The target is the large polyvalent protein associated domain-containing protein from Pseudomonadota.

Target sequence: MSSIGIIFRENRQLKELPEDWIPTPLGTRQKVCEIVGDIMRTVPSGRLALTVTVEGEDESLDPRTISVSGVWGDAEMMVIRALCLAFDGRFYDAETAEFIEL

Starting antibody Fv, numbered sequentially along each chain: VH: EVQLVQSGAEVKKPGESLKISCKGSGYTFTDFDVGWVRQMPGKGLEWMGDINLGNDYTTYSEKFKVQVTISADKSISTAYLQWSSLKASDTAMYYCARVYDDENGNIYFVLGYWGQGTLVTVSS VL: DIVMTQTPLSLSVTPGQPASISCRSSQSQLSKIFAGFIHWYLQKPGQSPQLLIYKYSNRASGVPDRFSGSGSGTDFTLKISRVEAEDVGVYYCSQTLKNPATFGQGTKVEIK

Structure prediction before any mutation:
Amino acid sequence: MSSIGIIFRENRQLKELPEDWIPTPLGTRQKVCEIVGDIMRTVPSGRLALTVTVEGEDESLDPRTISVSGVWGDAEMMVIRALCLAFDGRFYDAETAEFIEL
Amino acid sequence: EVQLVQSGAEVKKPGESLKISCKGSGYTFTDFDVGWVRQMPGKGLEWMGDINLGNDYTTYSEKFKVQVTISADKSISTAYLQWSSLKASDTAMYYCARVYDDENGNIYFVLGYWGQGTLVTVSS
Amino acid sequence: DIVMTQTPLSLSVTPGQPASISCRSSQSQLSKIFAGFIHWYLQKPGQSPQLLIYKYSNRASGVPDRFSGSGSGTDFTLKISRVEAEDVGVYYCSQTLKNPATFGQGTKVEIK
């Protein structure tokens, strides 16, 4: 699969998180989807190597994470940075198993 | 009715090139990623790589990155897996698979619809 | 690479009885988020794999409700409440969080 990244709120170091930890909600599903949509509409008409998914939608629960898959080029990182700013979130890169400094 | 139809079985010799195909139908081809999975005889499944057909970006398992090329021809809704020089150890079944979508149109990065497989046999 | 370890590797079941297959991940960090990238497949004899469960607990379209998935920490379980003859084949768990995507070794389920 493409590389996976995950955006969620957390100020602690990853190694300090309990095994049963879950992230705090990002907001209501309606508001989270609206913000993501607004950010994605600012992208130039060219194609990004990036797919963005608001997680948790099948239960009508407030989403806690945003999943990102693709390749992290300059244009893709601008979108990821905008998403992190909008949700006061951090970007976890599954390949490195670390947060990426933005 | 999502269908993935793969090209037929191949019998090749070491050093030969090969390009096998996976034709998608029953859906908008460019909306969904397609992945390739190897199954060596009597063995389990190995993810080889995938292609995002919306933007043509490919991702490879490091194990296969220098051994194969994944590509597509969108005009005929077909993805490809290609070797420039086959080895006997490439003898396997090769599956293409499209990512899954639910009834609400959400796309998940999991292989949901599979082709019938292409058996590639490489022997002297 | 994330290693997915399945147990048992082979299982012989009387028709109508339950079956349970375990899958353990070498990835321990962020276990609740990681669960969302765990999937289950069935490969019936002579057939292509088919998706059974995605995101550890969601049944794919057309999959009977006798199949269920669950997870806790690094441990994930596929359960079949009543095994039928059509359920024979090899079951694989899979993770798609980290490149390379990986599969467990497979669990062969047979009817005795």

Every structure and outcome here is a computed view of the interface, not a laboratory measurement.

## Trial 1: VH D50->L

The starting design is the first reference. Its VH D50, in CDR-H2, lies against target M1 and hydrogen-bonds to the backbone of M1 and S2. With leucine in its place, predicted affinity falls, and the swap is dropped. The variant cannot be placed reliably on the target. A likely reason is that leucine has no polar atoms to keep those bonds.

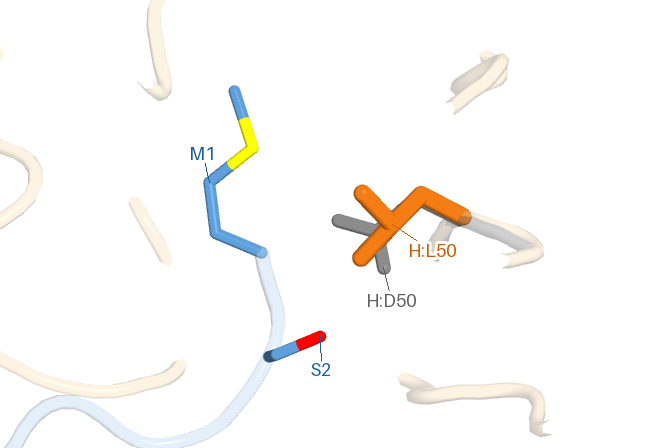
VH D50->L laid onto the reference pose beside target M1 and S2, with the old side chain gray, the new one orange and target residues blue. In every panel, a dashed line is a polar contact in that particular model; the description keeps to bonds found in a majority of the models.

## Trial 2: VL L30->Y

VL L30, in CDR-L1, rests on a hydrophobic patch formed by target L14, W21 and Y92. The bottom line on tyrosine here is poorer predicted binding, so leucine stays. No dependable pose emerges, though the patch may have trouble accommodating tyrosine's shape or polar hydroxyl.

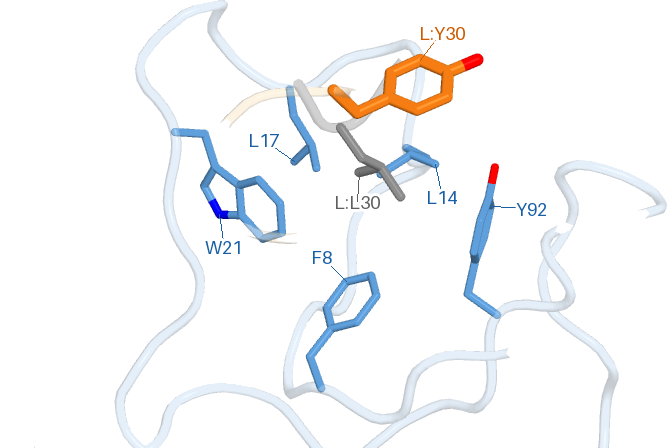
VL L30->Y among target F8, L14, L17, W21 and Y92.

## Trial 3: VH L53->G + VH N55->D

Consider two swaps in CDR-H2, where VH L53 has no consistent target contact and VH N55 leans on target A49. Together they hurt predicted binding, and neither is kept. The new contacts are uncertain. Glycine could loosen the loop and aspartate could be costly to shield from water, but their effects cannot be separated.

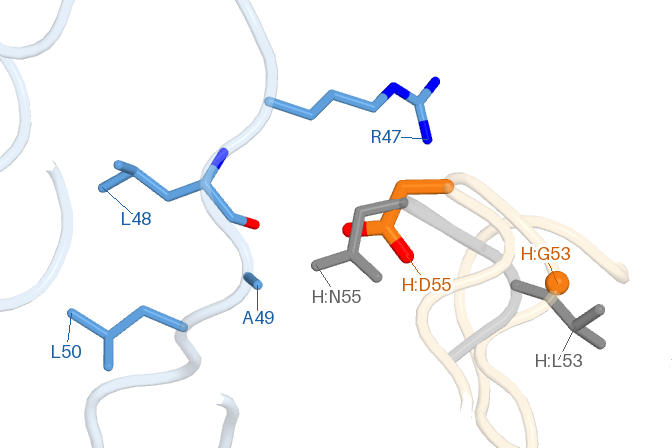
VH L53->G + VH N55->D laid onto the reference pose, near target R47, L48, A49 and L50.

## Trial 4: VL K55->H + VL T96->L

VL K55, in CDR-L2, forms a salt bridge with target E55, while VL T96, in CDR-L3, touches target M1. If both swaps are made, the target is predicted to find a far looser partner, so the reference stands. The modelled pose is unreliable. Histidine, shorter and mostly uncharged, probably gives up the salt bridge, and leucine may crowd target M1. Either could be responsible.

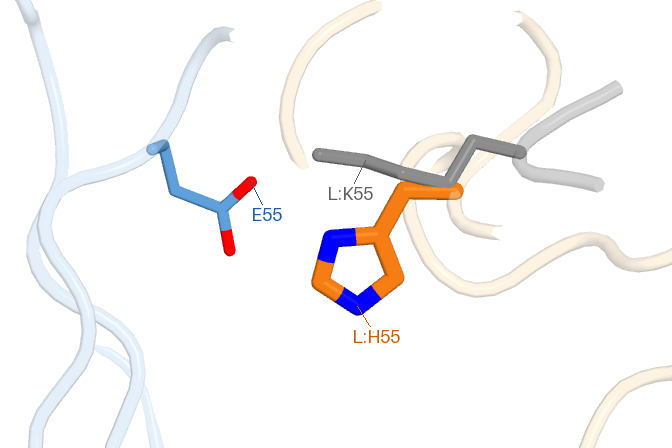
VL K55->H beside target E55.

## Trial 5: VL Q29->I

VL Q29, in CDR-L1, hydrogen-bonds to target Y92. Changing it to isoleucine lowers predicted affinity, and glutamine is retained. The variant has no well-defined placement. Isoleucine's side chain cannot form that hydrogen bond, which plausibly matters in this reference.

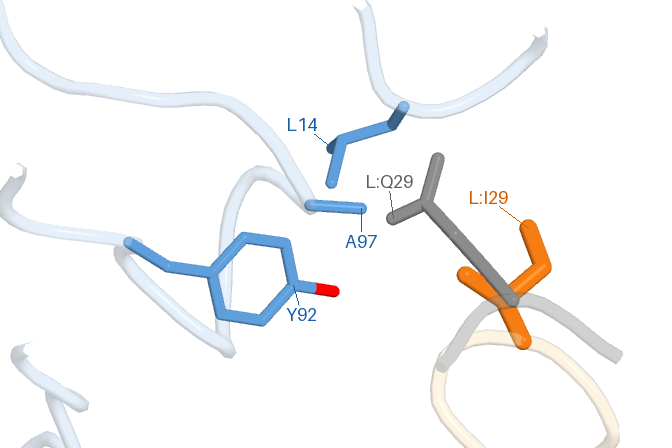
VL Q29->I near target L14, Y92 and A97.

## Trial 6: VL F37->M

The ring of VL F37, in CDR-L1, lies across target strand residues I4 and I6. The verdict on methionine is much poorer predicted binding, and the swap is set aside. Its contacts cannot be read with confidence. Since methionine is also hydrophobic, the broad, rigid shape of the ring seems to be what suits this strand.

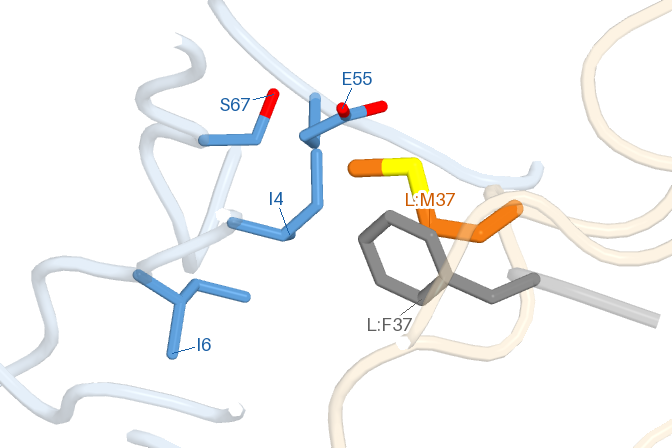
VL F37->M with target I4, I6, E55 and S67.

## Trial 7: VH D50->I + VL L97->Y

Take VH D50, which bonds to the backbone of target M1 and S2, together with VL L97, which meets target A94 from CDR-L3. The paired swaps weaken predicted binding and leave the reference as it is. No trustworthy pose results. As in trial 1, losing the aspartate's hydrogen bonds could be enough, so the tyrosine's own effect is unknown.

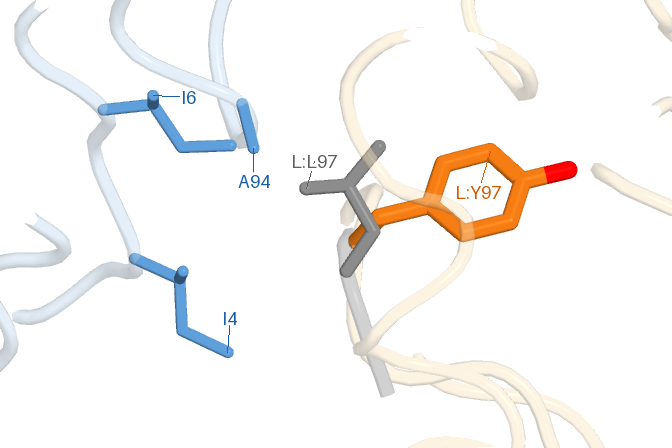
VL L97->Y near target I4, I6 and A94.

## Trial 8: VH Y57->A

VH Y57, in CDR-H2, sits against target V71. Trimming it to alanine is predicted to give the target an essentially unchanged partner, and the reference keeps tyrosine. Alanine only grazes V71. Elsewhere, VH D50 loses its hold on target M1 and VH F109 leaves target S69, while VL Y56 gains a hydrogen bond to target E57. The ring appears dispensable, perhaps because these shifts offset one another.

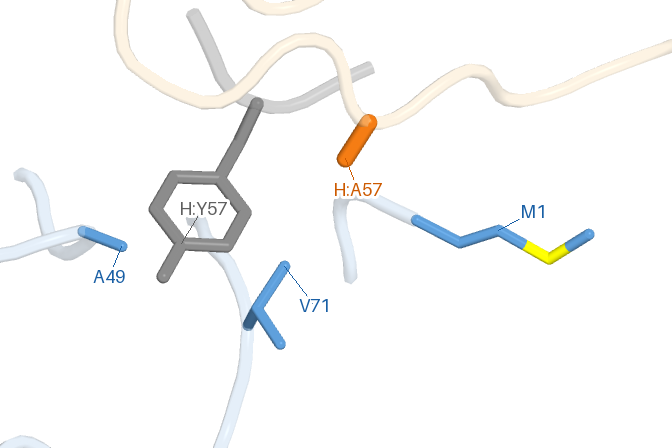
VH Y57->A with target M1, A49 and V71.

## Trial 9: VH G54->I + VH F109->N

The backbone of VH G54, in CDR-H2, hydrogen-bonds to target R47, and VH F109, in CDR-H3, covers target T51 and S69. With both replaced, predicted affinity rises, and this variant becomes the reference.

VH I54 makes no lasting target contact, whereas VH N109 lies against target M1 and I4. VL F34 also gains contact with target I6 and Y92. The benefit may come from a better fit around the target's N-terminal segment, but neither swap can take the credit alone.

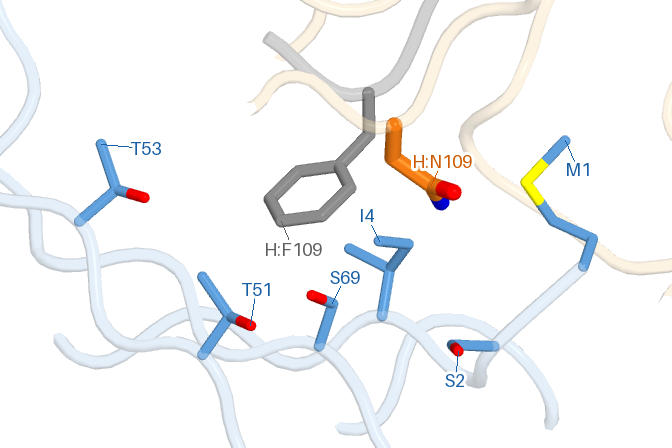
VH F109->N among target M1, S2, I4, T51, T53 and S69.

## Trial 10: VL F37->I + VL K98->E

VL F37 covers target I4 and I6, and VL K98, in CDR-L3, lies alongside target E95. The net result of these swaps is far poorer predicted binding, and both are discarded. The pose is unresolved. Losing the ring may suffice, as trial 6 suggests, and a glutamate near target E95 could add charge repulsion.

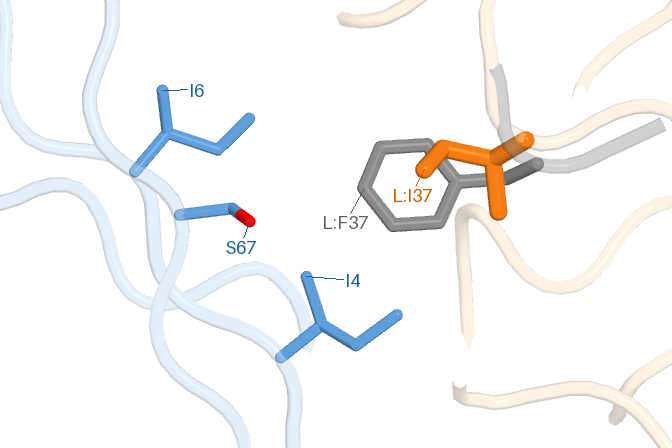
VL F37->I beside target I4, I6 and S67.

## Trial 11: VH D50->E

Return to VH D50, which in this reference touches target M1 and bonds to its backbone. Glutamate makes little difference to predicted binding and is not adopted. It keeps those contacts and adds hydrogen bonds to target S2, while VL L97 reaches target I4. Set beside the leucine and isoleucine variants, this suggests that the carboxylate matters more than side-chain length.

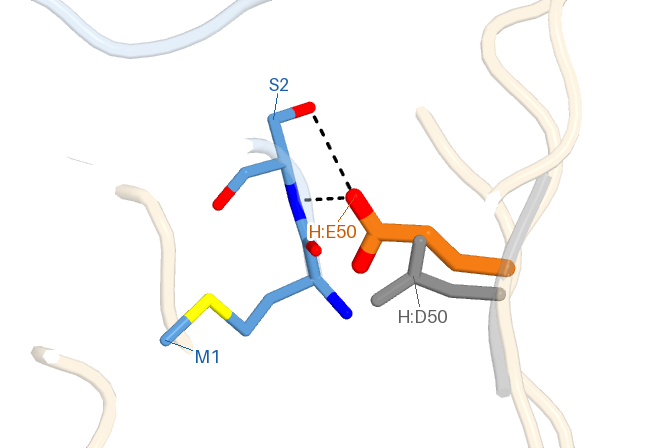
VH D50->E beside target M1 and S2.

## Trial 12: VH I54->V + VL L97->Q

VH I54 has no persistent target contact, while VL L97 rests on target A94. Building in both swaps yields a much looser predicted partner, so the reference holds. The binding geometry is uncertain. Putting a polar amide at the hydrophobic VL contact seems the likelier cause, although this trial does not isolate it.

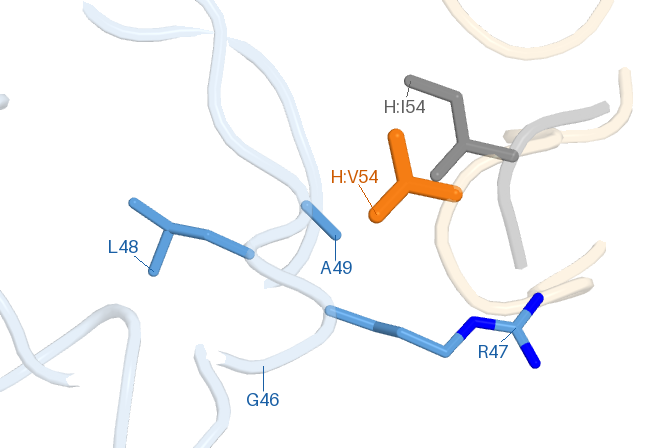
VH I54->V near target G46, R47, L48 and A49.

## Trial 13: VL L97->K

Here VL L97, the contact for target A94, changes on its own. With lysine, predicted affinity falls sharply, and leucine stays. The lysine makes only glancing contact with target I4 and A94. These nonpolar side chains offer nothing to balance a charge, which probably explains the loss.

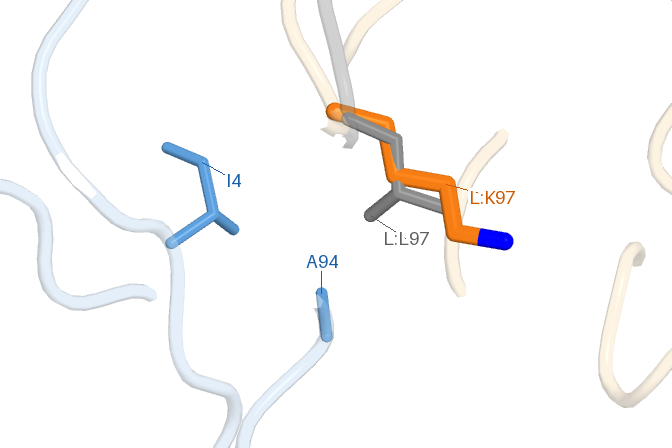
VL L97->K with target I4 and A94.

## Trial 14: VL T96->V

VL T96 touches target M1, and valine replaces its hydroxyl with a methyl group. On balance, predicted binding is unaffected, and threonine remains. Valine only brushes target I4, while neighboring VL L97 gains contact with that residue. The hydroxyl seems unnecessary when the side chain stays small and branched.

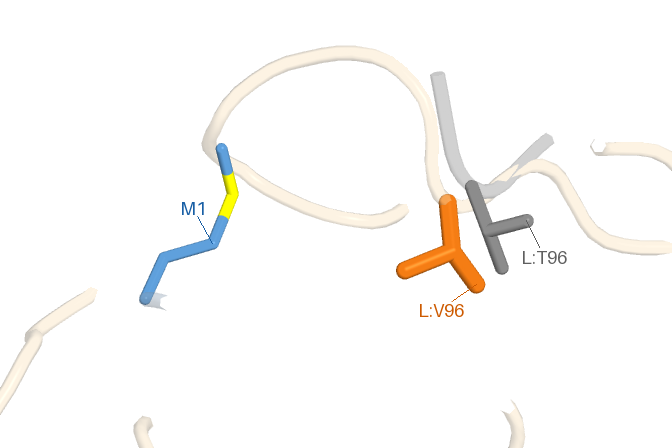
VL T96->V beside target M1.

## Trial 15: VL L30->W

Now consider tryptophan in place of VL L30, which contacts target L14, W21 and Y92. Predicted binding hardly changes, and the swap is not carried forward. Tryptophan keeps target L14 and W21 but trades Y92 for L17. VH I54 also meets target L48, and VL N99 touches target M1 and bonds to its backbone. Bulk alone is therefore unlikely to explain the tyrosine result in trial 2, although the references differ.

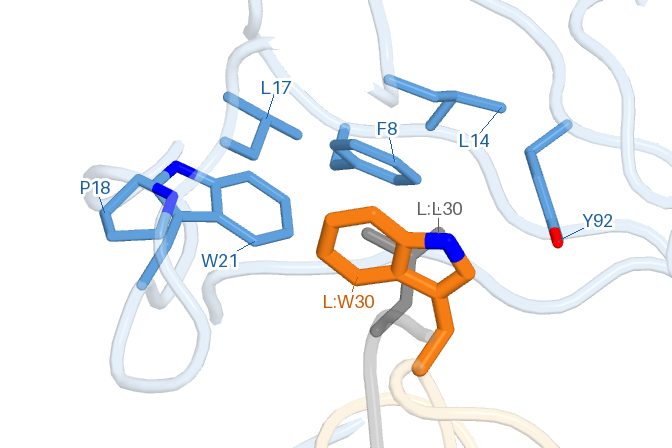
VL L30->W among target F8, L14, L17, P18, W21 and Y92.

## Trial 16: VL Q29->I + VL L97->F

In this reference, VL Q29 only skims target L14, Y92 and A97, and VL L97 contacts target A94. With both swaps, the target is expected to find about as tight a partner as before, and neither is adopted.

VL I29 meets target Y92, VL F97 spans target I6, Y92 and A94, and VL N99 bonds to the backbone of target M1. However, VL F34 loses target I6 and Y92, and VL I33 loses target P23, so packing seems mostly redistributed. Isoleucine may cost less than in trial 5 because the glutamine's hydrogen bond is already absent, or phenylalanine may compensate.

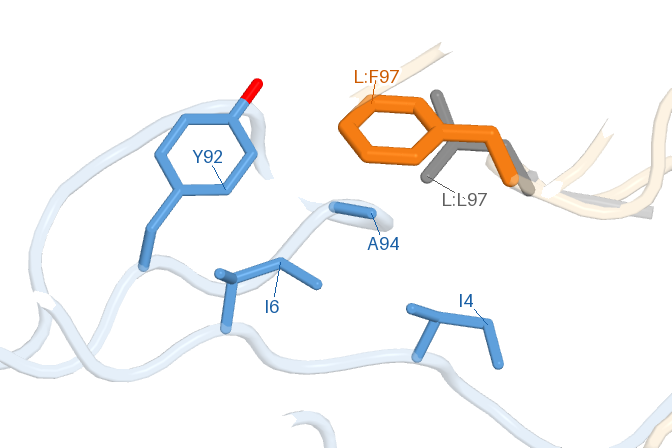
VL L97->F with target I4, I6, Y92 and A94.

## Trial 17: VH L111->F

VH L111, in CDR-H3, makes no regular contact with the target. When it becomes phenylalanine, predicted affinity rises greatly, and the variant is the new reference. The ring presses against target M1, while VL L97 gains target I4 and VL N99 bonds to the M1 backbone. Both VL contacts also appear in variants with unchanged outcomes, so the likeliest source of the gain is the larger ring filling space beside the methionine.

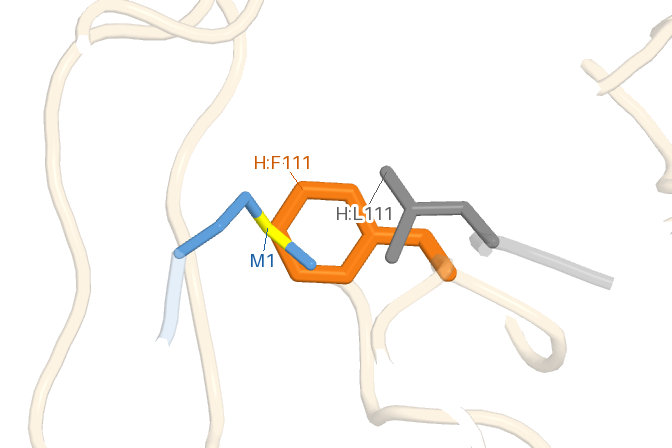
VH L111->F beside target M1.

## Trial 18: VL G36->S

VL G36, in CDR-L1, has no side chain and no sustained target contact. The bottom line on serine is improved predicted binding, and the swap is kept. VL S36 hydrogen-bonds to target E55, which also pairs with VL K55. A small hydroxyl probably helps satisfy this carboxylate without crowding the salt bridge.

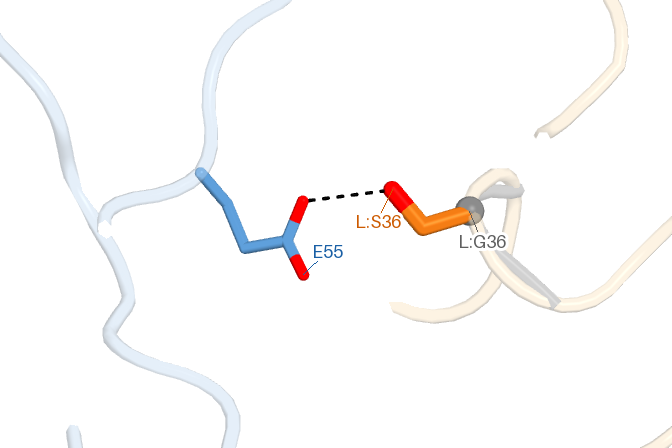
VL G36->S beside target E55.

## The resulting design

The best design in the series carries VH G54->I + VH F109->N + VH L111->F + VL G36->S. It is predicted to bind far better than the start, and its interface is modelled with confidence.

Final sequence: VH: EVQLVQSGAEVKKPGESLKISCKGSGYTFTDFDVGWVRQMPGKGLEWMGDINLINDYTTYSEKFKVQVTISADKSISTAYLQWSSLKASDTAMYYCARVYDDENGNIYNVFGYWGQGTLVTVSS VL: DIVMTQTPLSLSVTPGQPASISCRSSQSQLSKIFASFIHWYLQKPGQSPQLLIYKYSNRASGVPDRFSGSGSGTDFTLKISRVEAEDVGVYYCSQTLKNPATFGQGTKVEIK

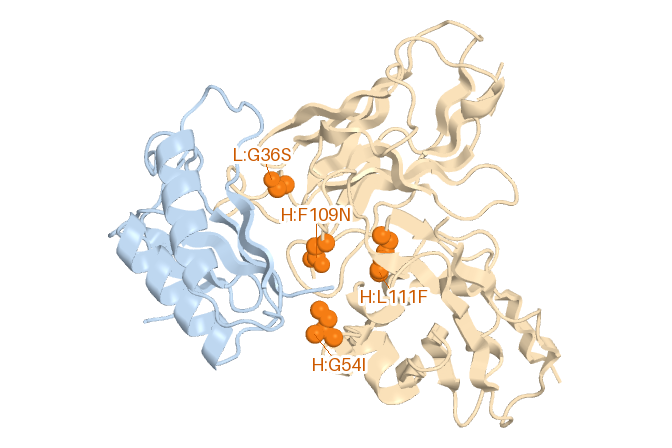
The whole final complex, with the target pale blue, the binder pale orange and side chains that differ from the start as orange spheres.

## What the target wants

The predictions favor a binder that surrounds target M1 with both packing and hydrogen bonds. Aromatic VH W47 and VH F111 lie against it, along with a small branched residue at VL 96. VH D50, VH N109 and VL N99 bond to the backbone of target M1 or S2, and either acidic side chain serves at VH 50.

Across the target's strands and adjoining hydrophobic patch, they favor nonpolar side chains: the VL F37 ring on target I4 and I6, leucine or tryptophan at VL 30, and leucine or possibly phenylalanine at VL 97. VL I33 and VL F34 also cover this surface, though neither is varied. Polar partners suit the target's acidic residues, with VL K55 and VL S36 at E55 and VL K98 beside E95.

The predictions argue against aliphatic residues at VH 50, removing the ring at VL 37, tyrosine at VL 30 and lysine at VL 97. Glutamine at VL 97 and loss of the lysine at VL 55 or VL 98 also look risky, though that evidence comes only from paired swaps.